The target is the protein component of ribonuclease P from Actinomycetota, part of the enzyme that trims the 5′ ends of precursor tRNAs. The site lies mainly along a helix near its C-terminus, and the binder is a 118-residue nanobody. All structures and binding effects here are computational predictions, with no experimental measurements behind them.

Target sequence: MIGRLGTRGDFDALRRHGQRARSGPLQLQFLASVSTPRSTRVGYAIGRSVGNAVIRNRTRRRLRSIMTDLSSSESLLPCGDYLIRVQPAASQATFTELKDWTQTMLSDLKARS

Starting nanobody: QVQLVESGGGLVQPGGSLRLSCVASGFTFTKYSDNWFRQAPGKEREFVAGVGAYGGNTYYADSVKGRFTVSRDDAKNTVYLQMNSLKPEDTGVYYCKRLDVRTGAALWGQGTQVTVSS

Folding the sequences together gives this model.
């Protein structure tokens, strides 16, 4: 079950200690879960440069759907905190492309572990 | 030289079927995303169907779900679009797009015309 990043401390920990990856218009920060029980939480940083509220909410919903799909397998989505930052081009991408970029970032993170 | 070439378009009556092919040549990509788009005269290009780089997952626009099937044969470096129960609103030029998921480089084919008319 995927939760939401909720506190300023969670974002600060990701910024300071998280691993980073980039693919296409997406950037990802990840910090492995140290909590018991282990959990997965996701935040979405979608600035005003991406578009108006309708466009940003659509982009967030598509990325949330992608993360939910990937969470069905711990090998695809390891437990921990994730922050996905979005550049403007993501609003014009297909769902196929968004999911592929997300998986590419996850693959790159695993290669470093 | 890297290219995508679409084929299989034509004139068909409503309710008919067509199978489009997109043959990729000259690519050195190791992971790639393939998408079909279409464009009717005077309209913007719209997404139709896609095949992902990971696990071969497929995705469809709501307007074509249940009628169109996208697939990819990696050995032949070819992407297919099976179009069934065709409607006049499916008329347009169909393009394939391949994106290298690592570099972000993308290429478009030149398109193939599909006309659905009674």
């Amino acid at each position: 079950m995927i939760g939401r990043l909720g506190t300023r401390g969670d974002f600060d920990a990701l910024r300071r200690h998280g691993q980073r990856a980039r693919s296409g218009p997406l950037q990802l920060q990840f910090l492995a879960s140290v909590s018991t029980p282990r959990s997965t939480r996701v935040g979405y940083a979608i600035g005003r440069s991406v578009g108006n509220a309708v466009i940003r909410n659509r982009t967030r919903r598509r990325l949330r759907s992608i993360m939910t799909d990937l969470s069905s397998s711990e090998s695809l989505l390891p437990c921990g905190d994730y922050l996905i930052r979005v550049q403007p081009a993501a609003s014009q991408a297909t769902f196929t492309e968004l999911k592929d970029w997300t998986q590419t970032m996850l693959s790159d993170l695993k290669a470093r572990s | 030289q890297v290219q995508l070439v679409e084929s299989g378009g034509g004139l068909v009556q409503p309710g008919g079927s067509l199978r489009l092919s997109c043959v990729a040549s000259g690519f050195t990509f190791t992971k790639y995303s393939d998408n079909w788009f279409r464009q009717a005269p005077g309209k913007e290009r719209e997404f139709v169907a896609g095949v992902g780089a990971y696990g071969g997952n497929t995705y469809y626009a709501d307007s074509v779900k249940g009628r169109f099937t996208v697939s990819r044969d990696d050995a032949k470096n070819t992407v297919y679009l099976q179009m069934n129960s065709l409607k006049p609103e499916d008329t347009g030029v169909y393009y394939c797009k391949r994106l290298d998921v690592r570099t972000g480089a993308a290429l478009w084919g030149q398109g193939t015309q599909v006309t659905v008319s009674s």

Numbering is sequential along each chain rather than by an antibody scheme, and every mutation is in the nanobody. The site comprises target Thr94, in a loop, and the helical residues Phe95, Thr96, Glu97, Lys99, Asp100, Trp101, Gln103, Thr104 and Ser107. Each variant is made from, and compared with, the working design: the best so far, initially the starting nanobody.

## Variant 1

Do p.Leu99Ile and p.Val101Ala leave the target bound more firmly?

Result: No, far less firmly, according to the prediction. In CDR3 of the working design, Leu99 rests against target Trp101, while Val101 lies against target Asp100 and hydrogen-bonds through its backbone to target Ser23. The variant has no reliable pose. Isoleucine moves a branch and alanine removes two methyl groups, so either could loosen the fit.

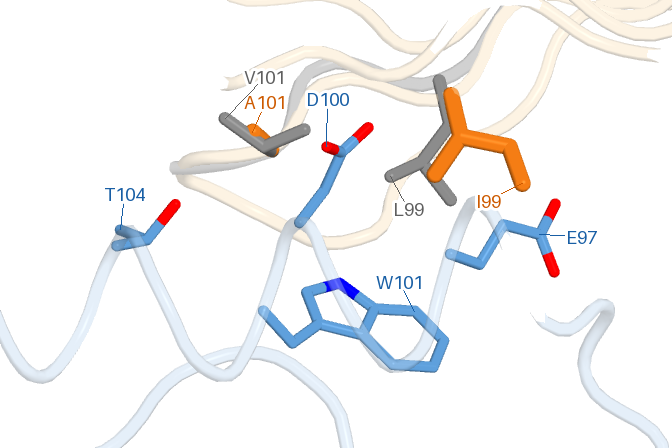
p.Leu99Ile and p.Val101Ala are overlaid on the earlier pose near target Glu97, Asp100, Trp101 and Thr104, with old side chains gray, new ones orange and target residues blue. The close-ups each come from a single predicted structure, whose polar contacts are dashed; a bond that most other predictions lack is treated as absent in the text.

## Variant 2

Would the nanobody bind better or worse after p.Lys31Arg?

Result: Neither; predicted binding is similar. This CDR1 position keeps its positive charge, and neither side chain holds a contact with the target. Lys31 stays.

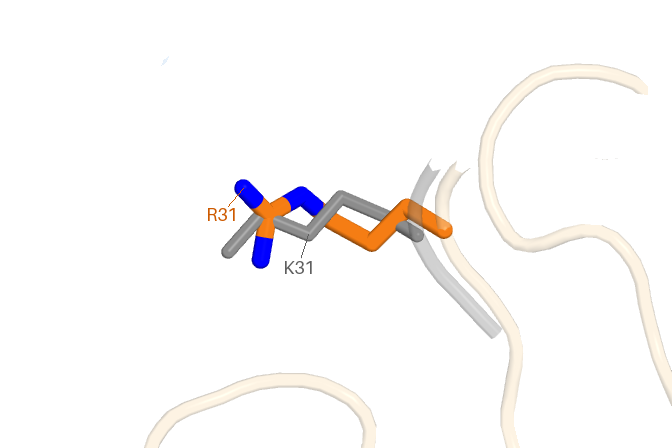
p.Lys31Arg is shown, with no target residue close enough to draw.

## Variant 3

What is the expected effect of p.Tyr32Asn?

Result: It is expected to enhance binding, and it enters the working design. Tyr32 in CDR1 only grazes target Asp100, and the smaller asparagine has no lasting contact. The ring seems dispensable, but the contacts do not explain the gain.

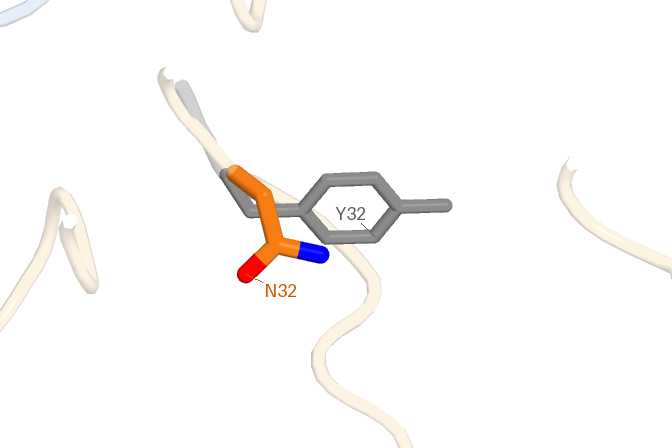
p.Tyr32Asn is shown, with no target residue within drawing range.

## Variant 4

Is the target held more firmly with p.Asp34Leu, p.Tyr59Glu and p.Lys97Arg?

Result: No, the predicted hold is much weaker. In CDR1, Leu34 loses the aspartate's faint touch on target Thr96. Tyr59 in CDR2 covers target Phe95, Thr96 and Lys99; glutamate still meets Phe95 and hydrogen-bonds to it and Thr96, but leaves Lys99. Arg97 in CDR3 keeps the salt bridge to target Glu97 and reaches the backbone of target Gln92.

The pose shifts, pulling binder Asn35 off target Thr96 and framework Phe37 off target Thr94. The new hydrogen bonds apparently cannot compensate, though no single mutation can be blamed.

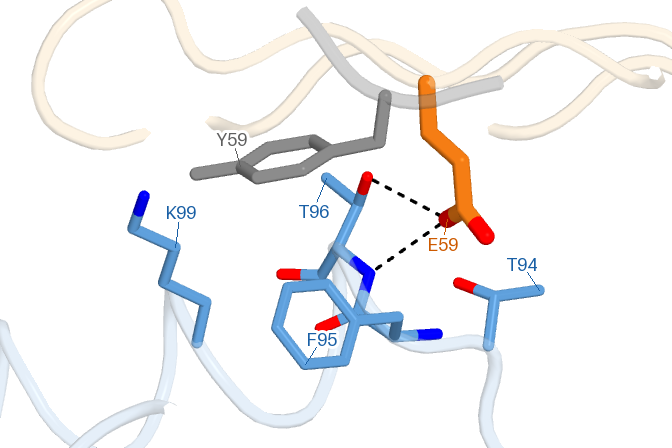
p.Tyr59Glu is shown with target Thr94, Phe95, Thr96 and Lys99.

## Variant 5

Would binding be better or worse after p.Asn35Gln and p.Leu99Met?

Result: Much worse, the model suggests. Asn35 in CDR1 hydrogen-bonds to target Thr94 and Thr96. Glutamine, one carbon longer, bonds to target Thr94 and Glu97 instead. Met99 lies against target Glu97 and Trp101, as the leucine now does, while binder Ala53 loses its packing against target Asp100. The redirected hydrogen bond is a plausible cause, but methionine may contribute.

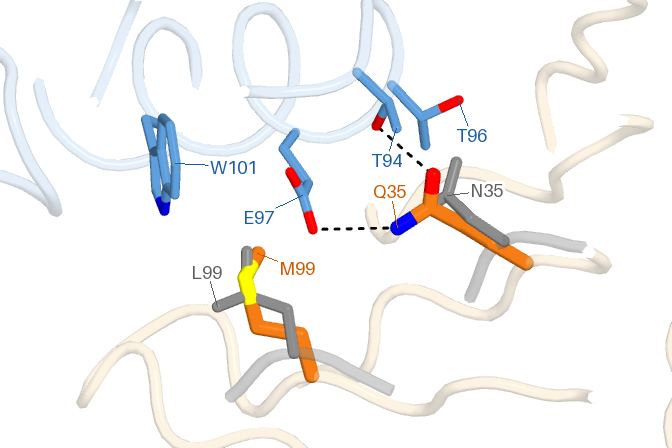
p.Asn35Gln and p.Leu99Met are shown with target Thr94, Thr96, Glu97 and Trp101.

## Variant 6

How are p.Tyr59Asn and p.Val101Trp expected to affect binding?

Result: They are expected to diminish it greatly. Asn59 only brushes target Phe95 and Thr96, which the tyrosine ring covered. The bulky binder Trp101 leaves target Asp100 for target Arg22, Gly24 and Pro25. Binder Asn35 again trades target Thr96 for Glu97. Contacts gained outside the helix seem a poor substitute for those lost on it.

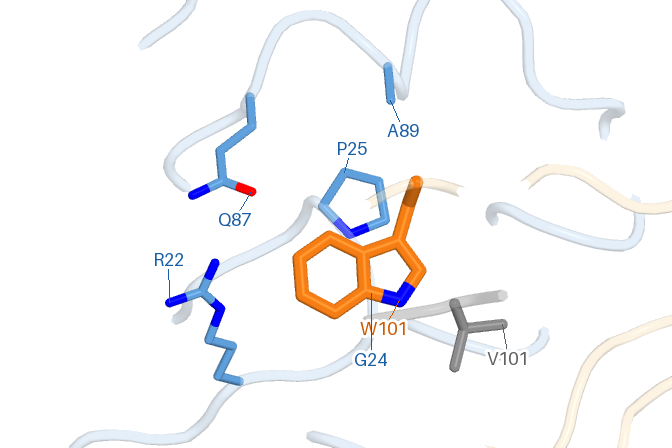
p.Val101Trp is shown near target Arg22, Gly24 and Pro25, with the old binder laid onto the new pose.

## Variant 7

Do p.Asn32Arg and p.Gly50Asn give a firmer grip on the target?

Result: No, a far looser one is predicted, with no dependable pose. Asn32 has no stable contact to lose, whereas Gly50 in CDR2 just touches target Thr96. A side chain there may crowd the threonine, although the long, charged Arg32 could also interfere.

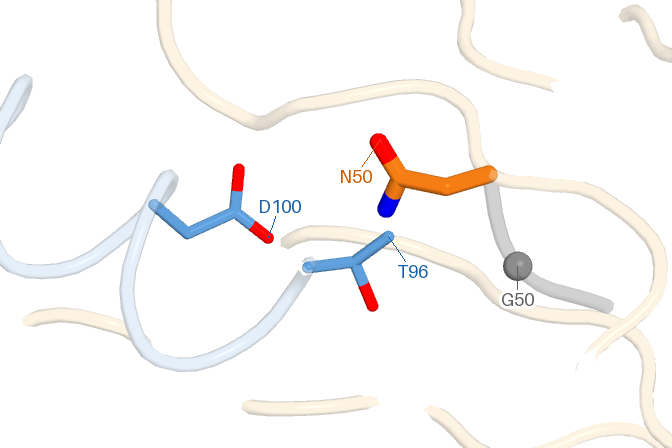
p.Gly50Asn is shown with target Thr96 and Asp100.

## Variant 8

Would the nanobody bind better or worse with p.Tyr54Gln, p.Lys97His and p.Val101Tyr?

Result: Far worse in the prediction, which finds no convincing pose. Tyr54 in CDR2 lies across target Asp100, Gln103 and Thr104 and hydrogen-bonds to Thr104; glutamine lacks its broad ring. Histidine, shorter than lysine and mostly neutral, is a poor salt-bridge partner for target Glu97. Tyr101 adds bulk beside target Asp100. Any of these could be responsible.

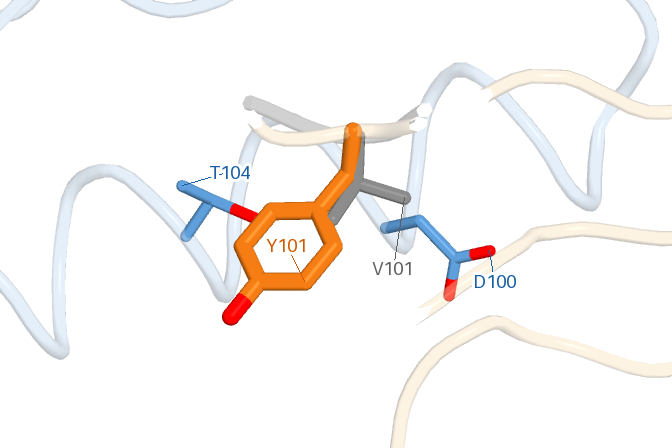
p.Val101Tyr is overlaid on the earlier pose near target Asp100 and Thr104.

## Variant 9

What effect is expected from p.Gly50Met?

Result: It is expected to diminish binding sharply, and the complex has no reliable pose. Here the mutation stands alone. Glycine's light touch on target Thr96 probably marks a close approach with little room for a side chain, which would also fit variant 7.

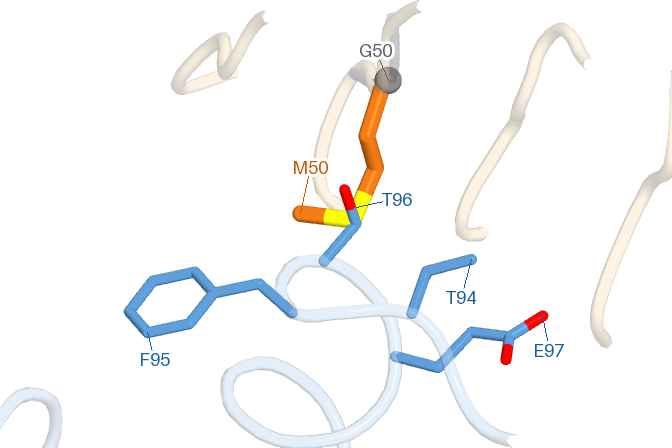
p.Gly50Met is overlaid on the earlier pose near target Thr94, Phe95, Thr96 and Glu97.

## Variant 10

Do p.Asn57Ser and p.Ala106Gln leave the target bound more firmly?

Result: Yes, more firmly by prediction, and both join the working design. Asn57 in CDR2 skims target Lys99, and the shorter serine makes no steady contact. Position 106 in CDR3 has none before or after. The contacts neither explain the gain nor show which mutation supplies it.

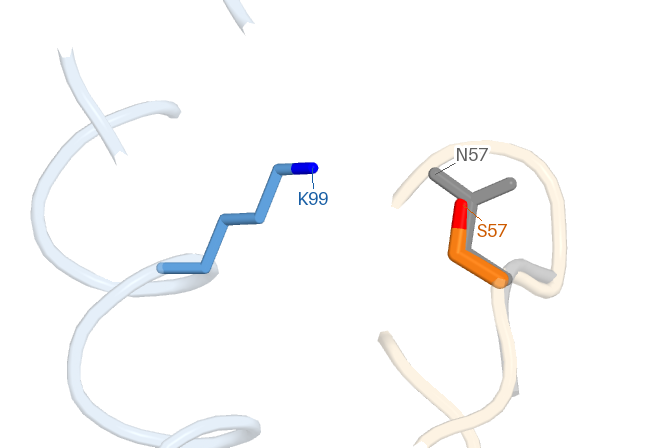
p.Asn57Ser is shown with target Lys99.

## Variant 11

Is binding better or worse after p.Gly50Pro and p.Val101Ile?

Result: Much worse, as modelled, with no trustworthy pose. Proline adds bulk near target Thr96 and constrains the backbone. Isoleucine lengthens the valine that rests on target Asp100. Variant 9 makes position 50 the likelier cause, without clearing the isoleucine.

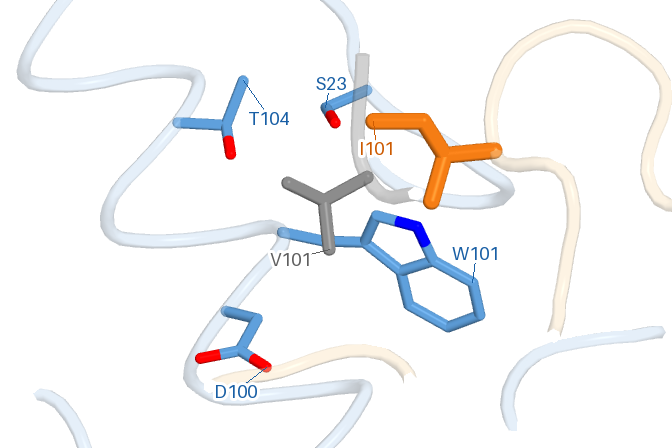
p.Val101Ile is overlaid on the earlier pose near target Ser23, Asp100, Trp101 and Thr104.

## Variant 12

What is the expected effect of p.Gly56His?

Result: It is expected to have essentially no effect, and the working design is unchanged. Neither residue at this CDR2 position keeps a contact with the target. Unlike position 50, it appears to have room for a side chain.

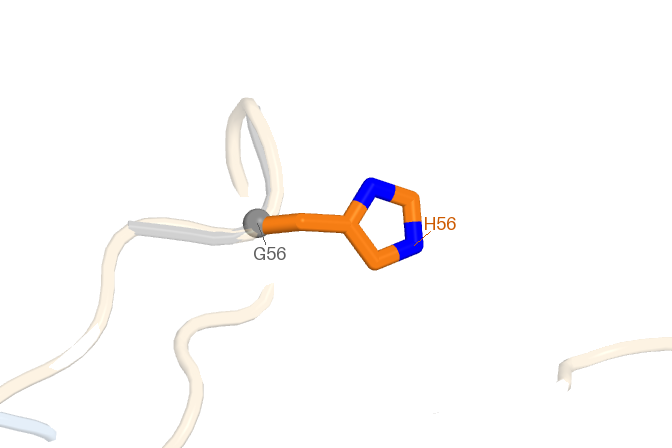
p.Gly56His is shown, with no target residue near enough to draw.

## Variant 13

Is the target bound more firmly with p.Asn32Ser, p.Gly56His and p.Val101Leu?

Result: Yes, firmer binding is predicted, and all three are carried forward. Ser32 now grazes target Asp100, and His56 still makes no lasting contact. Leu101 rests on target Asp100 as valine did, perhaps fitting better with its extra reach, although binder Ala53 stops packing there. Since p.Gly56His alone changes little, the gain probably involves the serine, the leucine or both.

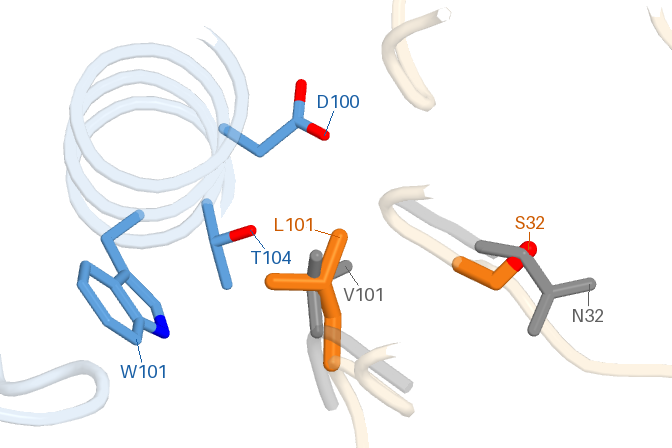
p.Val101Leu and p.Asn32Ser are shown with target Asp100, Trp101 and Thr104.

## Variant 14

Would the nanobody bind better or worse after p.Ser33Gly, p.Asn35Val and p.Val51Phe?

Result: Far worse, the computation indicates, and no credible pose emerges. In CDR1, glycine lacks the hydroxyl that Ser33 offers target Asp100, and valine lacks the amide that Asn35 offers target Thr94 and Thr96. Phenylalanine adds bulk in CDR2, where Val51 just reaches target Thr96. Lost hydrogen bonds and crowding could both contribute.

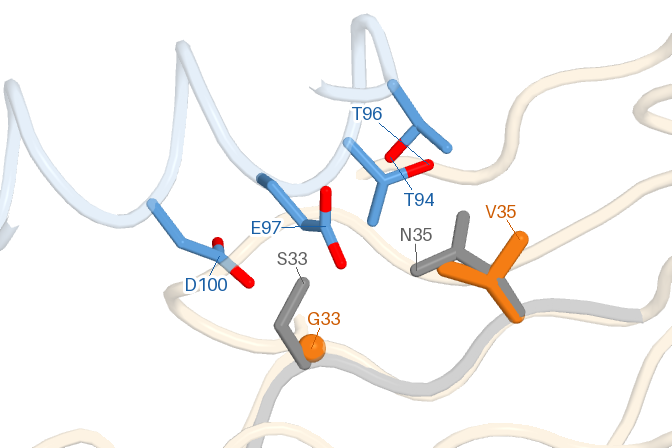
p.Asn35Val and p.Ser33Gly are overlaid on the earlier pose near target Thr94, Thr96, Glu97 and Asp100.

## Variant 15

How is p.Asn35His expected to affect binding?

Result: It is expected to diminish binding severely, leaving no dependable pose. Histidine can form hydrogen bonds, but its rigid ring probably cannot match the small amide's fit against target Thr94 and Thr96. This lone mutation suggests that size and geometry matter here as well as polarity.

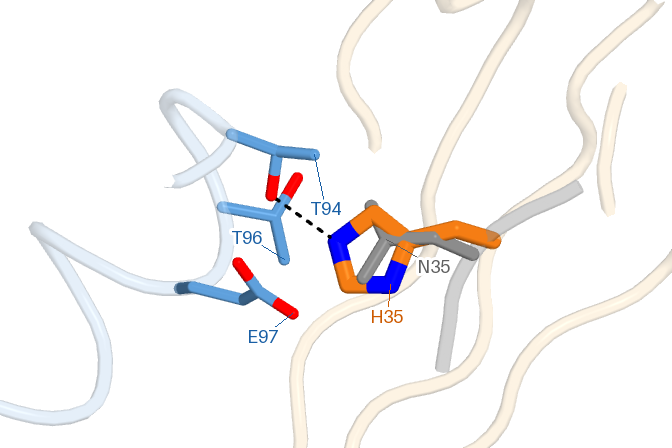
p.Asn35His is shown with target Thr94, Thr96 and Glu97.

## Variant 16

Does p.Leu99Ile leave the target bound more firmly?

Result: No, about as firmly in the prediction, so Leu99 stays. Both isomers lie against target Glu97 and Trp101. This points toward p.Val101Ala as the trouble in variant 1, though the surrounding sequence has since changed.

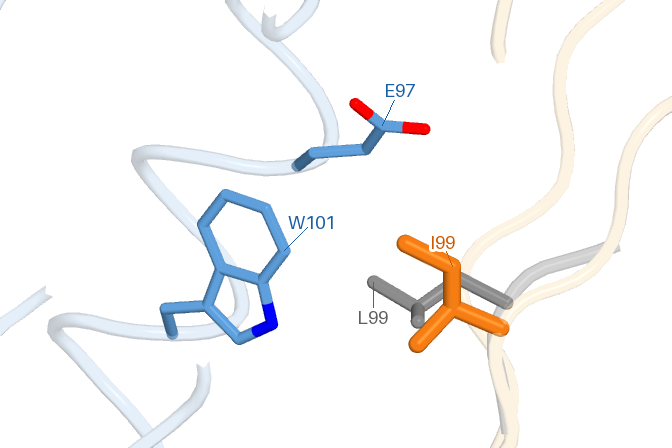
p.Leu99Ile is shown with target Glu97 and Trp101.

## Variant 17

Would binding be better or worse with p.Asn35Ala, p.Gly52Leu and p.Leu99Tyr?

Result: Much worse by prediction, with no reliable pose. Alanine cannot supply Asn35's hydrogen bonds to the target threonines. Leucine adds bulk in CDR2, where Gly52 skirts target Thr96 and Asp100, and tyrosine puts a large ring where Leu99 meets target Glu97 and Trp101. Their separate effects are unknown.

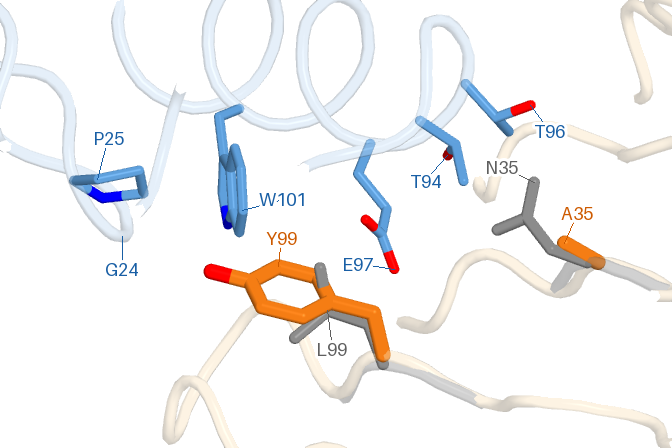
p.Leu99Tyr and p.Asn35Ala are overlaid on the earlier pose near target Thr94, Thr96, Glu97 and Trp101.

## What the target wants

The best design is variant 13, which has a confidently modelled interface and is predicted to bind far better than the start. Its net mutations are p.Tyr32Ser, p.Gly56His, p.Asn57Ser, p.Val101Leu and p.Ala106Gln.

Final nanobody: QVQLVESGGGLVQPGGSLRLSCVASGFTFTKSSDNWFRQAPGKEREFVAGVGAYGHSTYYADSVKGRFTVSRDDAKNTVYLQMNSLKPEDTGVYYCKRLDLRTGAQLWGQGTQVTVSS

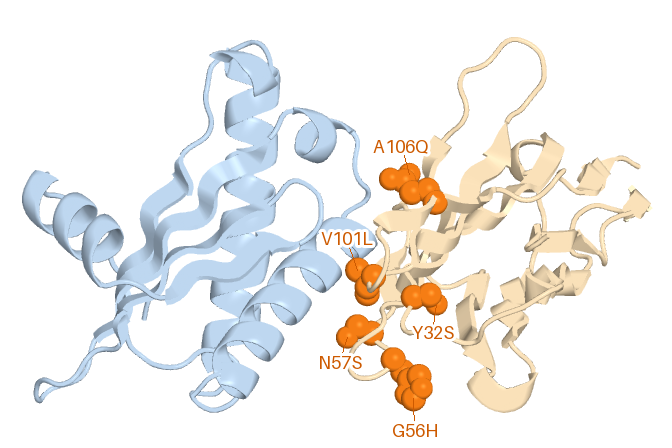
The final complex is shown with the target pale blue, the binder pale orange and the side chains that differ from the start as orange spheres.

The predictions favor a compact polar core: binder Asn35 hydrogen-bonding to target Thr94 and Thr96, Ser33 and the Ala53 backbone to target Asp100, and Lys97 pairing with target Glu97. Aromatic binder residues flank it, with Phe37 and Phe47 on target Thr94, Tyr59 across target Phe95, Thr96 and Lys99, and Tyr54 across target Asp100, Gln103 and Thr104. Support is most direct for Asn35; the others are either unmutated or changed only in combination.

In CDR3, the predictions favor medium-sized aliphatic side chains: leucine or isoleucine at 99 against target Trp101, and leucine at 101 against target Asp100. The gains accompany small polar residues at binder positions 32 and 57, at the edge of the interface. They argue against replacing Asn35 or Gly50 and, less certainly, against large rings at 99 or 101, alanine at 101, or giving up either contacting tyrosine.